Interviewer: The target is a bacterial helix-turn-helix transcriptional regulator, possibly just one domain of it: MAANPELEKFGKQLRKLRKTRELSQEKLAELTGLHRTYIGGIERGERNVSLVNIVRLAKALSVSPSELLKQIE

The starting binder is an antibody Fv: VH: EVQLVQSGAEVKKPGSSVKVSCKASGGTLSYHIISWVRQAPGQGLEWMGGIYTSLGKANYAQKFQGRVTITADESTSTAYMELSSLRSEDTAVYYCAREGDSRWYLASWGQGTLVTVSS VL: NFMLTQPHSVSESPGKTVTISCTRSSGSISSHYVYWYQQRPGSAPTTVIYRNNQRPSGVPDRFSGSIDSSSNSASLTISGLKTEDEADYYCQSLDSSKDVVVFGGGTKLTVL

Computed backbone of the complex, before any changes:
């Protein structure tokens, strides 16, 4: 369970965008076809999300993929 | 700033269908939600449905389920709404709108398309 | 589904203040953002308030929005009324359980 700063930054940005879009983790799971616990793990910085899943999340959040990555400089 | 330009007015007979287009210029439809809203003469706004353009996933108001189909073509920056089995009460102005920074916030609107269904 | 109920019409004199209510029939008004749109005859709607109480660029500060959890309602307040404010006003919110948009019935504002 070692913290990874990139995963933590991505997880916080995902949570922020999801809440701004007024989406529950359950609804985001439905839109992406991902499991809710996987989304929860991403948001907590516990999952190394794939590029394909980053794009899938971006499509469901209606933001560009670059917006999800904005906090990773 | 995005501009949404809709196809022109149409006159249709009952029982037919209509397909209205909504083209984005000065912006994109990709990674956006496009809604369709209608307004019958003298009446209020009525949300028909919308599409997550990059997912290709549409949601519809229950009233229109089975009669409306909403699609998007990202390569041409155009969304479409098709309404079938037209009735006289479907006479309305049909608007497309692109969401803003919150889900289903209708920040940018097309000019509207009048569809007249005459018996 | 829930409904958003607005008064059918309101009227007030130039320079005065009007408040248009938007009452949610079920579930909490605070569960999702409320948006307010202005529509003049023959034109598409435009936003005057987003995210409960925010004004888009170009909307005068005499337009304000608020939420009242105790009455389960949102309000659009227009102070210093001008004749150009005469229009139809719609509130809107999200039904997240169905992933659908709900509009209020609309309010015709007359400035006399």
């Amino acid at each position: 369970m070692a913290a990874n700063p990139e995963l933590e930054k991505f997880g916080k940005q995902l949570r922020k965008l999801r809440k701004t879009r007024e989406l529950s983790q359950e609804k985001l799971a439905e839109l992406t076809g991902l499991h809710r616990t996987y989304i929860g793990g991403i948001e907590r910085g516990e999952r190394n999300v794939s590029l394909v899943n980053i794009v899938r999340l971006a499509k469901a959040l209606s933001v560009s993929p670059s917006e999800l990555l904005k906090q990773i400089e | 700033e995005v501009q949404l330009v809709q196809s022109g007015a149409e006159v249709k007979k009952p029982g037919s269908s209509v397909k209205v287009s909504c083209k984005a210029s000065g912006g994109t439809l990709s990674y956006h939600i496009i809604s369709w809203v209608r307004q019958a003469p003298g009446q209020g706004l009525e949300w028909m449905g919308g599409i997550y353009t990059s997912l290709g996933k549409a949601n519809y108001a229950q009233k229109f389920q089975g009669r409306v189909t909403i699609t998007a073509d990202e390569s041409t920056s155009t969304a479409y709404m098709e309404l079938s089995s037209l009735r006289s009460e479907d006479t309305a102005v049909y608007y497309c709108a692109r969401e803003g920074d919150s889900r289903w916030y209708l920040a940018s609107w097309g000019q509207g398309t009048l569809v007249t269904v005459s018996s | 589904n829930f409904m958003l109920t607005q008064p059918h019409s309101v009227s007030e004199s130039p320079g005065k203040t009007v408040t248009i209510s938007c009452t949610r029939s079920s579930g909490s008004i605070s569960s999702h953002y409320v948006y307010w749109y202005q529509q003049r005859p023959g034109s598409a709607p435009t936003t005057v308030i987003y995210r409960n109480n925010q004004r888009p660029s170009g909307v005068p500060d005499r337009f304000s929005g608020s939420i009242d959890s105790s009455s389960n309602s949102a309000s659009l307040t227009i102070s210093g009324l001008k004749t150009e404010d005469e229009a139809d006003y719609y509130c809107q919110s999200l039904d997240s359980s169905k992933d659908v948009v709900v509009f209020g019935g609309g309010t015709k504002l007359t400035v006399l």

How does it sit?

Designer: Every structure and binding outcome here is computed, and none of these binders has been made or tested. H: and L: mark the binder's heavy and light chains, numbered sequentially along each, and unprefixed residues belong to the target.

H:Tyr31 lies across Ala58, Lys59, Val63, Ser64 and Pro65, with H:Ile33 against Ser62. H:Tyr52, H:Ser54, H:Leu55 and H:Lys57 cover the helical residues Leu31, Lys59 and Ala60. H:Glu99 forms a salt bridge with Arg21, and H:Arg103 reaches the backbone nearby. The light chain meets Glu22, in a loop, and Lys27.

Interviewer: The first candidate has H:Leu55→Trp and L:Tyr33→Lys. What happens?

Designer: The CDR-H2 leucine touches Lys59 and Ala60, and the CDR-L1 tyrosine contacts Glu22. This candidate is predicted to bind far more weakly, so the starting design remains the current lead. No reliable pose emerges. Tryptophan may be too bulky against the helix, but that is an inference.

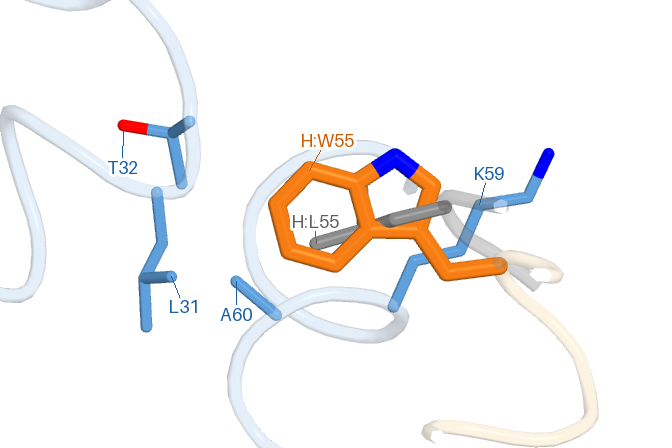
H:Leu55→Trp beside Leu31, Lys59 and Ala60, with the old side chain gray, the new one orange and target residues blue. Each close-up shows one of several predicted models, with close polar atoms joined by dashes; some don't hold up in repeat predictions, and the text doesn't count them.

Interviewer: What about H:Ser54→Asn with H:Asp101→Pro?

Designer: The serine rests against Lys59, while the CDR-H3 aspartate grazes Thr20 and Arg21. The pair is predicted to bind much worse and is dropped. Its placement is uncertain, though proline's rigid backbone could distort CDR-H3.

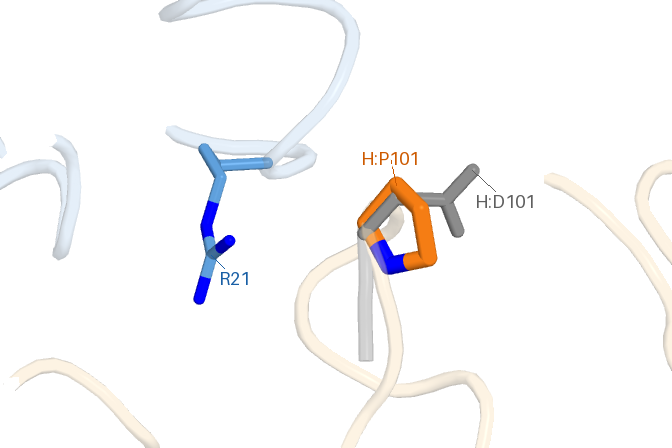
H:Asp101→Pro near Arg21.

Interviewer: And H:Glu99→Asp with L:His32→Asn?

Designer: The glutamate pairs with Arg21, and the histidine hydrogen-bonds to Glu22. This candidate is predicted to bind more tightly and becomes the current lead. Both interactions survive. Smaller side chains may hold the same partners more comfortably, but the contacts don't explain the gain.

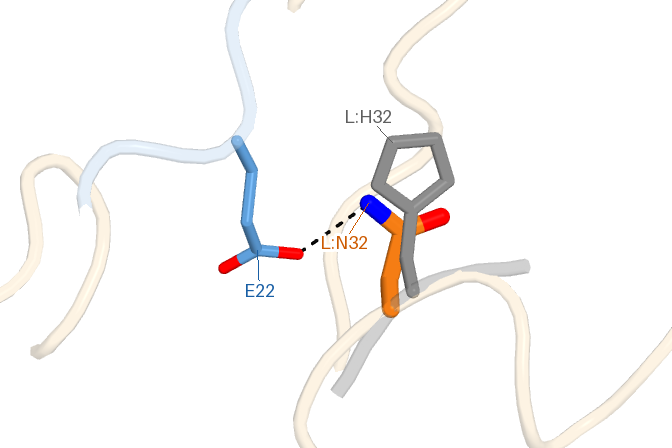
L:His32→Asn next to Glu22.

Interviewer: What do H:His32→Met and H:Arg103→Gly do?

Designer: The CDR-H1 histidine only brushes Ser62. The arginine lies against Arg21 and Leu23 and hydrogen-bonds to the backbone of Arg21 and Glu22. The result is predicted to bind better, so both edits carry forward. Methionine still just brushes Ser62, and glycine hardly reaches Thr20 and Arg21. Perhaps the loops settle more easily, since neither residue's contacts account for it.

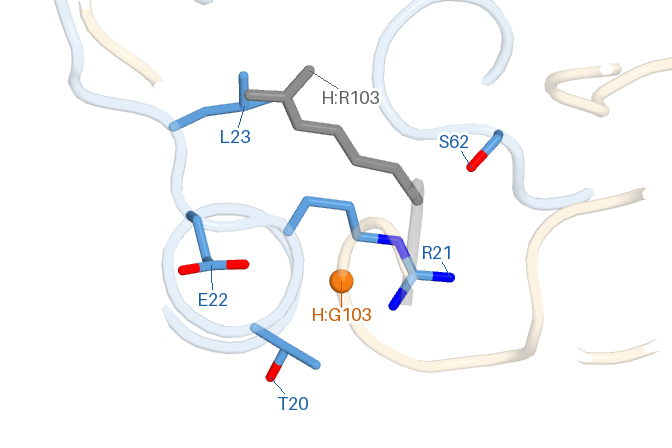
H:Arg103→Gly beside Thr20, Arg21, Glu22 and Leu23.

Interviewer: How about H:Lys57→Arg and L:Asp99→Leu?

Designer: The lysine touches Leu31, and the CDR-L3 aspartate forms a salt bridge with Lys27. Predicted binding is about the same, so the current lead stays. Arginine keeps Leu31 and adds a salt bridge to Glu30, while leucine lies against Lys27 and Leu31. L:Ser96 and L:Ser97 also gain contacts. Together these may offset the lost charge pair.

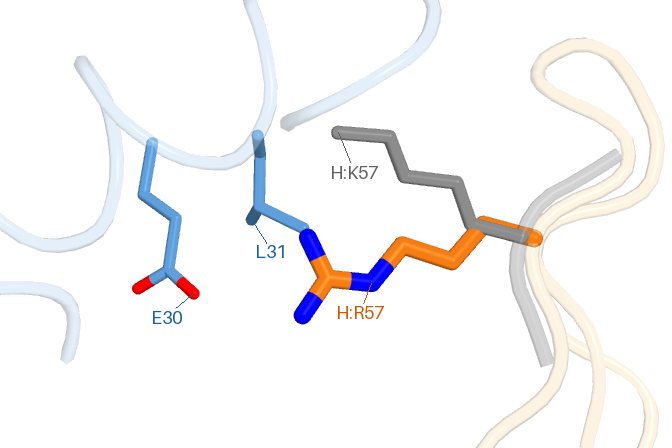
H:Lys57→Arg with Glu30 and Leu31.

Interviewer: What follows from H:Tyr52→Arg and L:Asn32→Tyr?

Designer: In the current lead, the tyrosine covers Leu31 and Ala60, and the asparagine hydrogen-bonds to Glu22. This version is predicted to bind more weakly and is set aside. Arginine keeps only Leu31, the new tyrosine touches Glu22 without bonding, and H:Asp99 loses a hydrogen bond to Ser62. A charge may suit that nonpolar patch poorly, and the lost bonds may also matter.

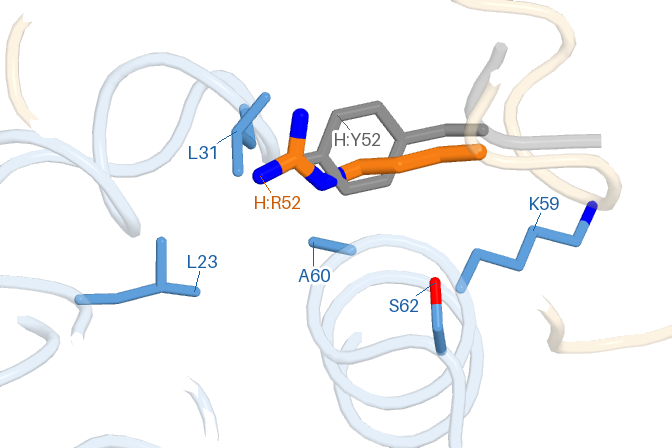
H:Tyr52→Arg among Leu31, Ala60 and Ser62.

Interviewer: And L:Tyr33→Lys with L:Asp99→Thr?

Designer: The tyrosine touches Glu22 and bonds to it through its own backbone, and the aspartate pairs with Lys27. The candidate is predicted to bind worse and isn't kept. Lysine preserves the tyrosine's contacts, but threonine scarcely reaches Lys27. Glu22 gains a salt bridge from L:Lys98 while losing its L:Asn32 bond and L:Leu94 contact. Giving up Lys27 without replacement packing is a plausible cost.

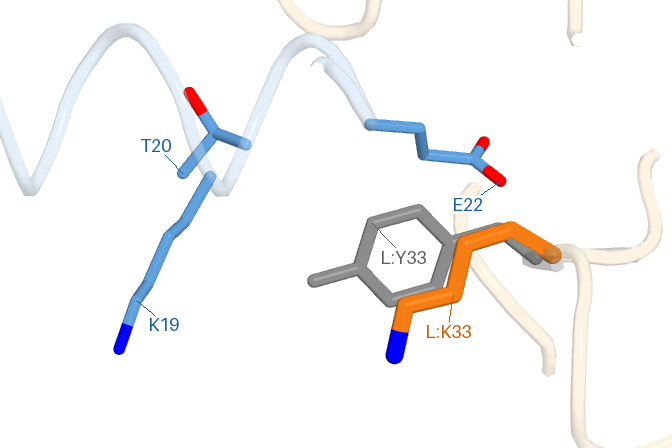
L:Tyr33→Lys near Lys19, Thr20 and Glu22.

Interviewer: What about H:Ile33→His and H:Lys57→Trp?

Designer: The isoleucine sits against Ser62 and the lysine against Leu31. With both replaced, the Fv is predicted to bind far worse, and the current lead stands. There is no dependable pose to inspect. Either ring might crowd the interface.

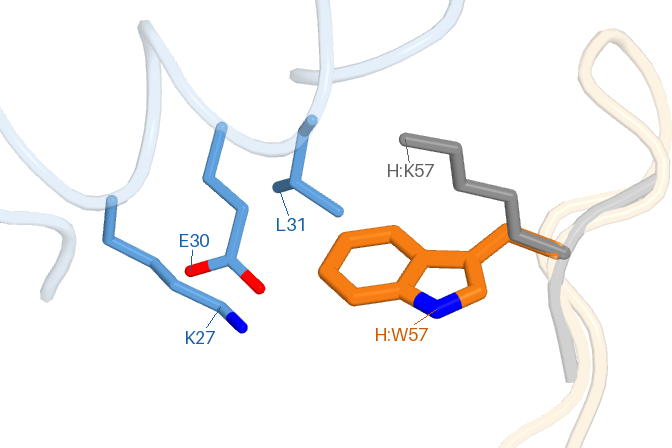
H:Lys57→Trp laid onto the earlier design's pose, near Lys27, Glu30 and Leu31.

Interviewer: How do H:Tyr31→Leu and H:Ser102→Gln fare?

Designer: The tyrosine spans the patch from Ala58 to Pro65, while the serine skims Thr20 and Arg21. This candidate is predicted to bind much more weakly, so neither edit stays. Leucine picks up Ser62 but loses Ala58 and Pro65, and glutamine only grazes Thr20. Hydrogen bonds from H:Asp99 to Ser62 and from the H:Asp101 backbone to Arg21 disappear. Leucine may lack the ring's reach.

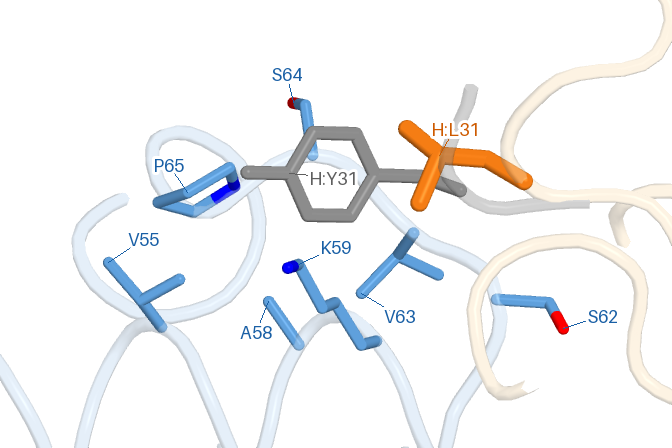
H:Tyr31→Leu against Ala58, Lys59, Ser62 and Pro65.

Interviewer: What if H:Gly103→Arg and L:Asn32→His restore two starting residues?

Designer: The glycine has only glancing contact with Thr20 and Arg21, and the asparagine bonds to Glu22. The candidate is predicted to bind about equally well, leaving the current lead in place. Arginine recovers its old contacts and histidine bonds to Glu22, but H:Tyr52 loses Ala60 and H:Asp99 loses its Ser62 bond. This suggests the earlier gains owe something to H:Asp99 or H:Met32, though the two reversals could also cancel.

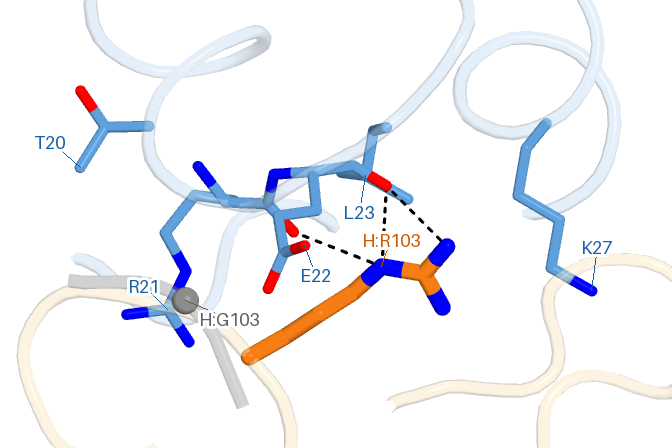
H:Gly103→Arg alongside Arg21, Glu22 and Leu23.

Interviewer: And H:Tyr31→Leu paired with L:Asp99→Gln?

Designer: The old residues hold the Ala58 to Pro65 patch and Lys27, respectively. This pair is predicted to bind far worse and is discarded. Leucine again misses Ala58 and Pro65, and glutamine touches Lys27 without a salt bridge. The same CDR-H3 bonds to Ser62 and Arg21 go, as does H:Ile33's contact. Two large losses sharing H:Tyr31→Leu implicate it without isolating it.

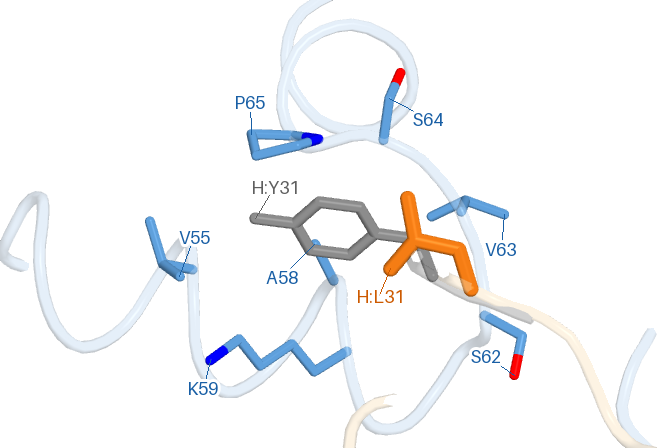
H:Tyr31→Leu with Ala58, Val63, Ser64 and Pro65.

Interviewer: What comes of H:Tyr52→Phe and L:Asp99→Gly?

Designer: The tyrosine meets Leu31 and Ala60, and the aspartate meets Lys27. The candidate is predicted to bind more weakly, so the current lead holds. Phenylalanine retains only Leu31, glycine makes no lasting contact, and CDR-H3 loses those bonds again. Either the missing hydroxyl or the missing charge could be responsible.

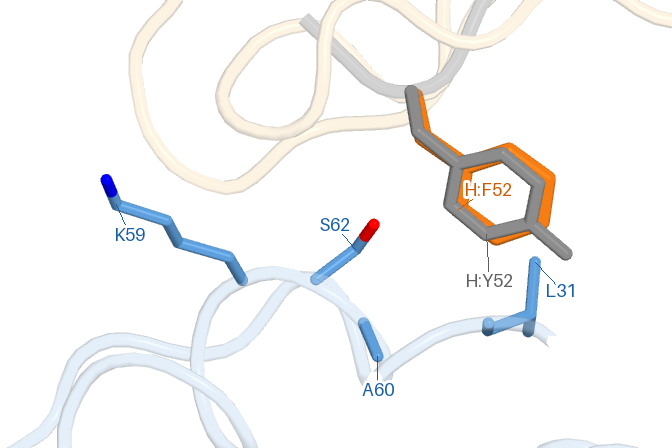
H:Tyr52→Phe beside Leu31, Lys59, Ala60 and Ser62.

Interviewer: How about H:Leu55→Ile with L:Tyr33→Arg?

Designer: The leucine now nestles among Leu31, Lys59 and Ala60, and the tyrosine contacts Glu22. This one is predicted to bind worse and is left behind. Both replacements keep those partners, and arginine adds hydrogen bonds to the backbone of Lys19 and Thr20. The contacts don't explain the loss, although isoleucine's branching near the backbone might fit less well.

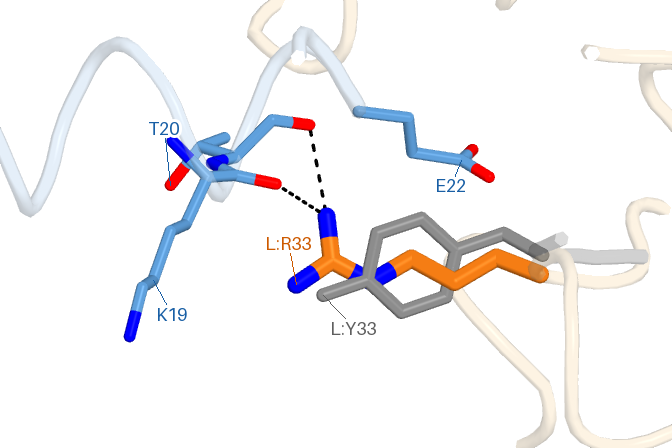
L:Tyr33→Arg by Lys19, Thr20 and Glu22.

Interviewer: And H:Tyr52→Phe with L:Tyr35→Gly?

Designer: The first tyrosine covers Leu31 and Ala60, and the second hydrogen-bonds to Glu22. Without them the Fv is predicted to bind far more weakly, and neither edit is kept. No pose is trustworthy. Glycine cannot supply that side-chain bond and may leave a cavity, compounding any cost of phenylalanine.

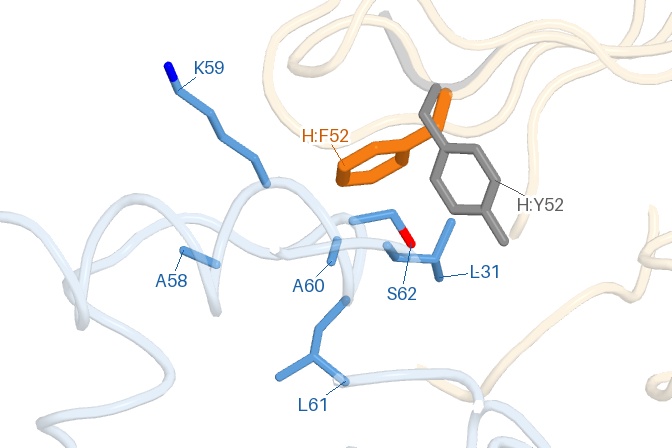
H:Tyr52→Phe laid onto the earlier design's pose, near Leu31, Lys59 and Ala60.

Interviewer: What do H:Leu55→Gln and L:Tyr35→Arg give?

Designer: The leucine touches Leu31, Lys59 and Ala60, while the tyrosine bonds to Glu22. The candidate is predicted to bind much worse and is dropped. Glutamine bonds to the Leu31 backbone but packs only against Lys59. Arginine forms a salt bridge with Glu22, yet the Lys27 bridge and the CDR-H3 bonds to Ser62 and Arg21 vanish. The new polar contacts apparently cannot repay those losses.

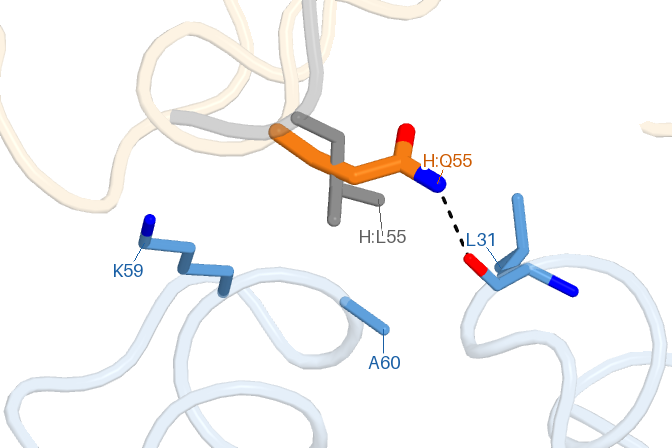
H:Leu55→Gln among Leu31, Lys59 and Ala60.

Interviewer: What about H:Tyr31→Thr and H:Met32→Ile?

Designer: The tyrosine stretches from Ala58 to Pro65, and the methionine brushes Ser62. This version is predicted to bind far worse, so the current lead stays. It cannot be placed reliably, but the result fits a need for a broad side chain at H:31.

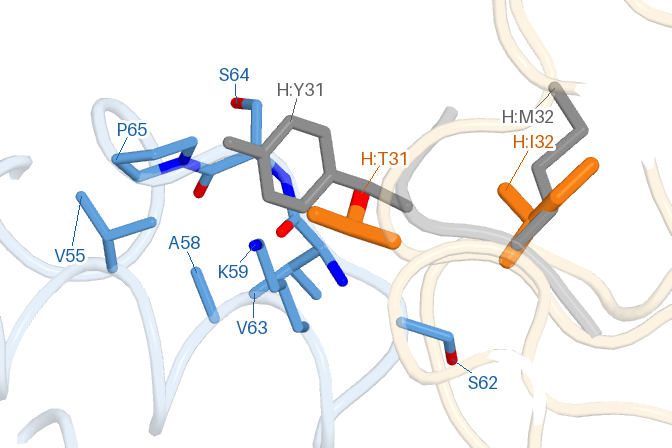
H:Tyr31→Thr and H:Met32→Ile laid onto the earlier design's pose, near Ala58, Ser62 and Pro65.

Interviewer: And L:Tyr33→Lys with L:Leu94→Ser?

Designer: Both old residues lie against Glu22, the tyrosine also bonding through its backbone. The candidate is predicted to bind more tightly and becomes the current lead. Lysine keeps those contacts, while serine largely withdraws. L:Arg51 now bonds to the Thr20 backbone and L:Ser96 to the Glu22 backbone, though H:Tyr52 loses Ala60. A smaller residue at L:94 may let neighbors approach. The lysine also appears in candidates predicted to bind worse, so its context seems to matter.

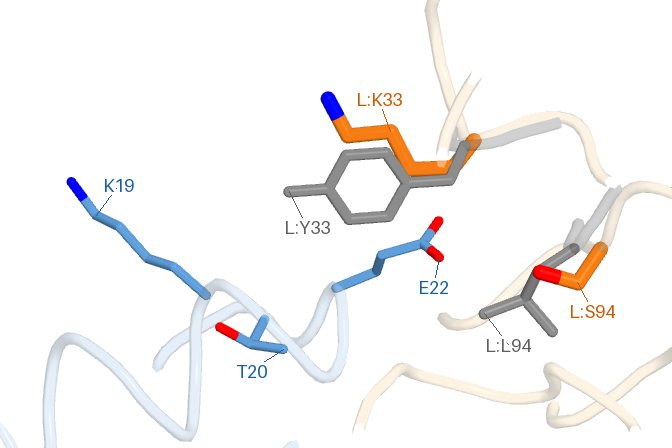
L:Tyr33→Lys and L:Leu94→Ser around Lys19, Thr20 and Glu22.

Interviewer: How do H:Ser102→Ala and H:Gly103→Pro compare?

Designer: Both old residues now hydrogen-bond to the Thr20 backbone, glycine through its own backbone. The pair is predicted to bind more weakly and isn't adopted. Alanine skims Arg21 and Glu22, proline rests on Arg21, and the Thr20 bonds go, along with H:Asp99's bond to Ser62. Alanine has no hydroxyl and proline no backbone NH, which may explain the loss.

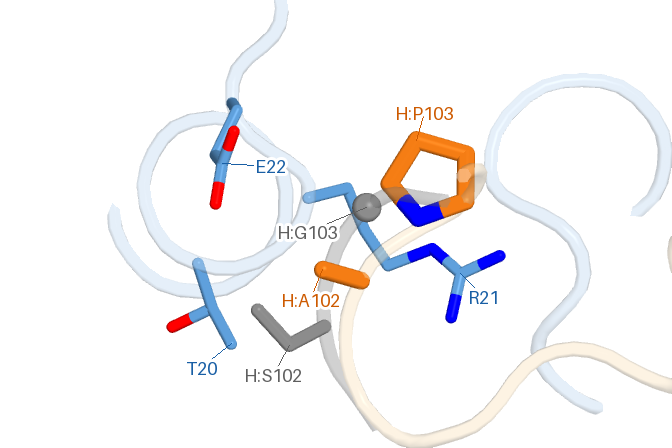
H:Ser102→Ala and H:Gly103→Pro beside Thr20, Arg21 and Glu22.

Interviewer: Which design comes out best overall?

Designer: The current lead, which is predicted to bind far better than the start: VH: EVQLVQSGAEVKKPGSSVKVSCKASGGTLSYMIISWVRQAPGQGLEWMGGIYTSLGKANYAQKFQGRVTITADESTSTAYMELSSLRSEDTAVYYCARDGDSGWYLASWGQGTLVTVSS VL: NFMLTQPHSVSESPGKTVTISCTRSSGSISSNKVYWYQQRPGSAPTTVIYRNNQRPSGVPDRFSGSIDSSSNSASLTISGLKTEDEADYYCQSSDSSKDVVVFGGGTKLTVL

It carries H:His32→Met, H:Glu99→Asp, H:Arg103→Gly, L:His32→Asn, L:Tyr33→Lys and L:Leu94→Ser, and its interface is modelled with confidence.

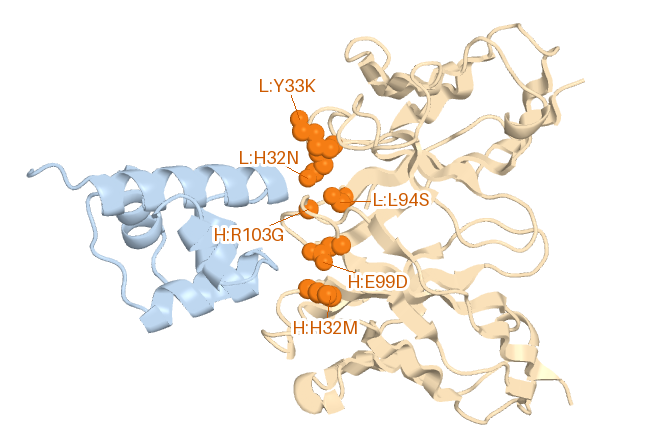
The whole final complex, with the target pale blue, the binder pale orange and side chains that differ from the start as orange spheres.

Interviewer: So what does this target want from a binder?

Designer: The edits come in pairs, so preferences at single positions are inferred. The predictions favor a broad aromatic at H:31 across Ala58 to Pro65, with tyrosine at H:52 and leucine at H:55 over Leu31, Lys59 and Ala60. They favor aspartates at H:99 and L:99 facing Arg21 and Lys27, although leucine at L:99 is tolerated alongside H:Arg57.

Around Thr20 and Glu22, they favor hydrogen-bonding groups such as H:Ser102, L:Asn32 and L:Tyr35, and a small L:94 paired with L:Lys33. Glycine or arginine can serve at H:103. They argue against proline in CDR-H3, tryptophan at H:55 or H:57, shrinking H:Tyr31, and trading established packing for an extra polar contact.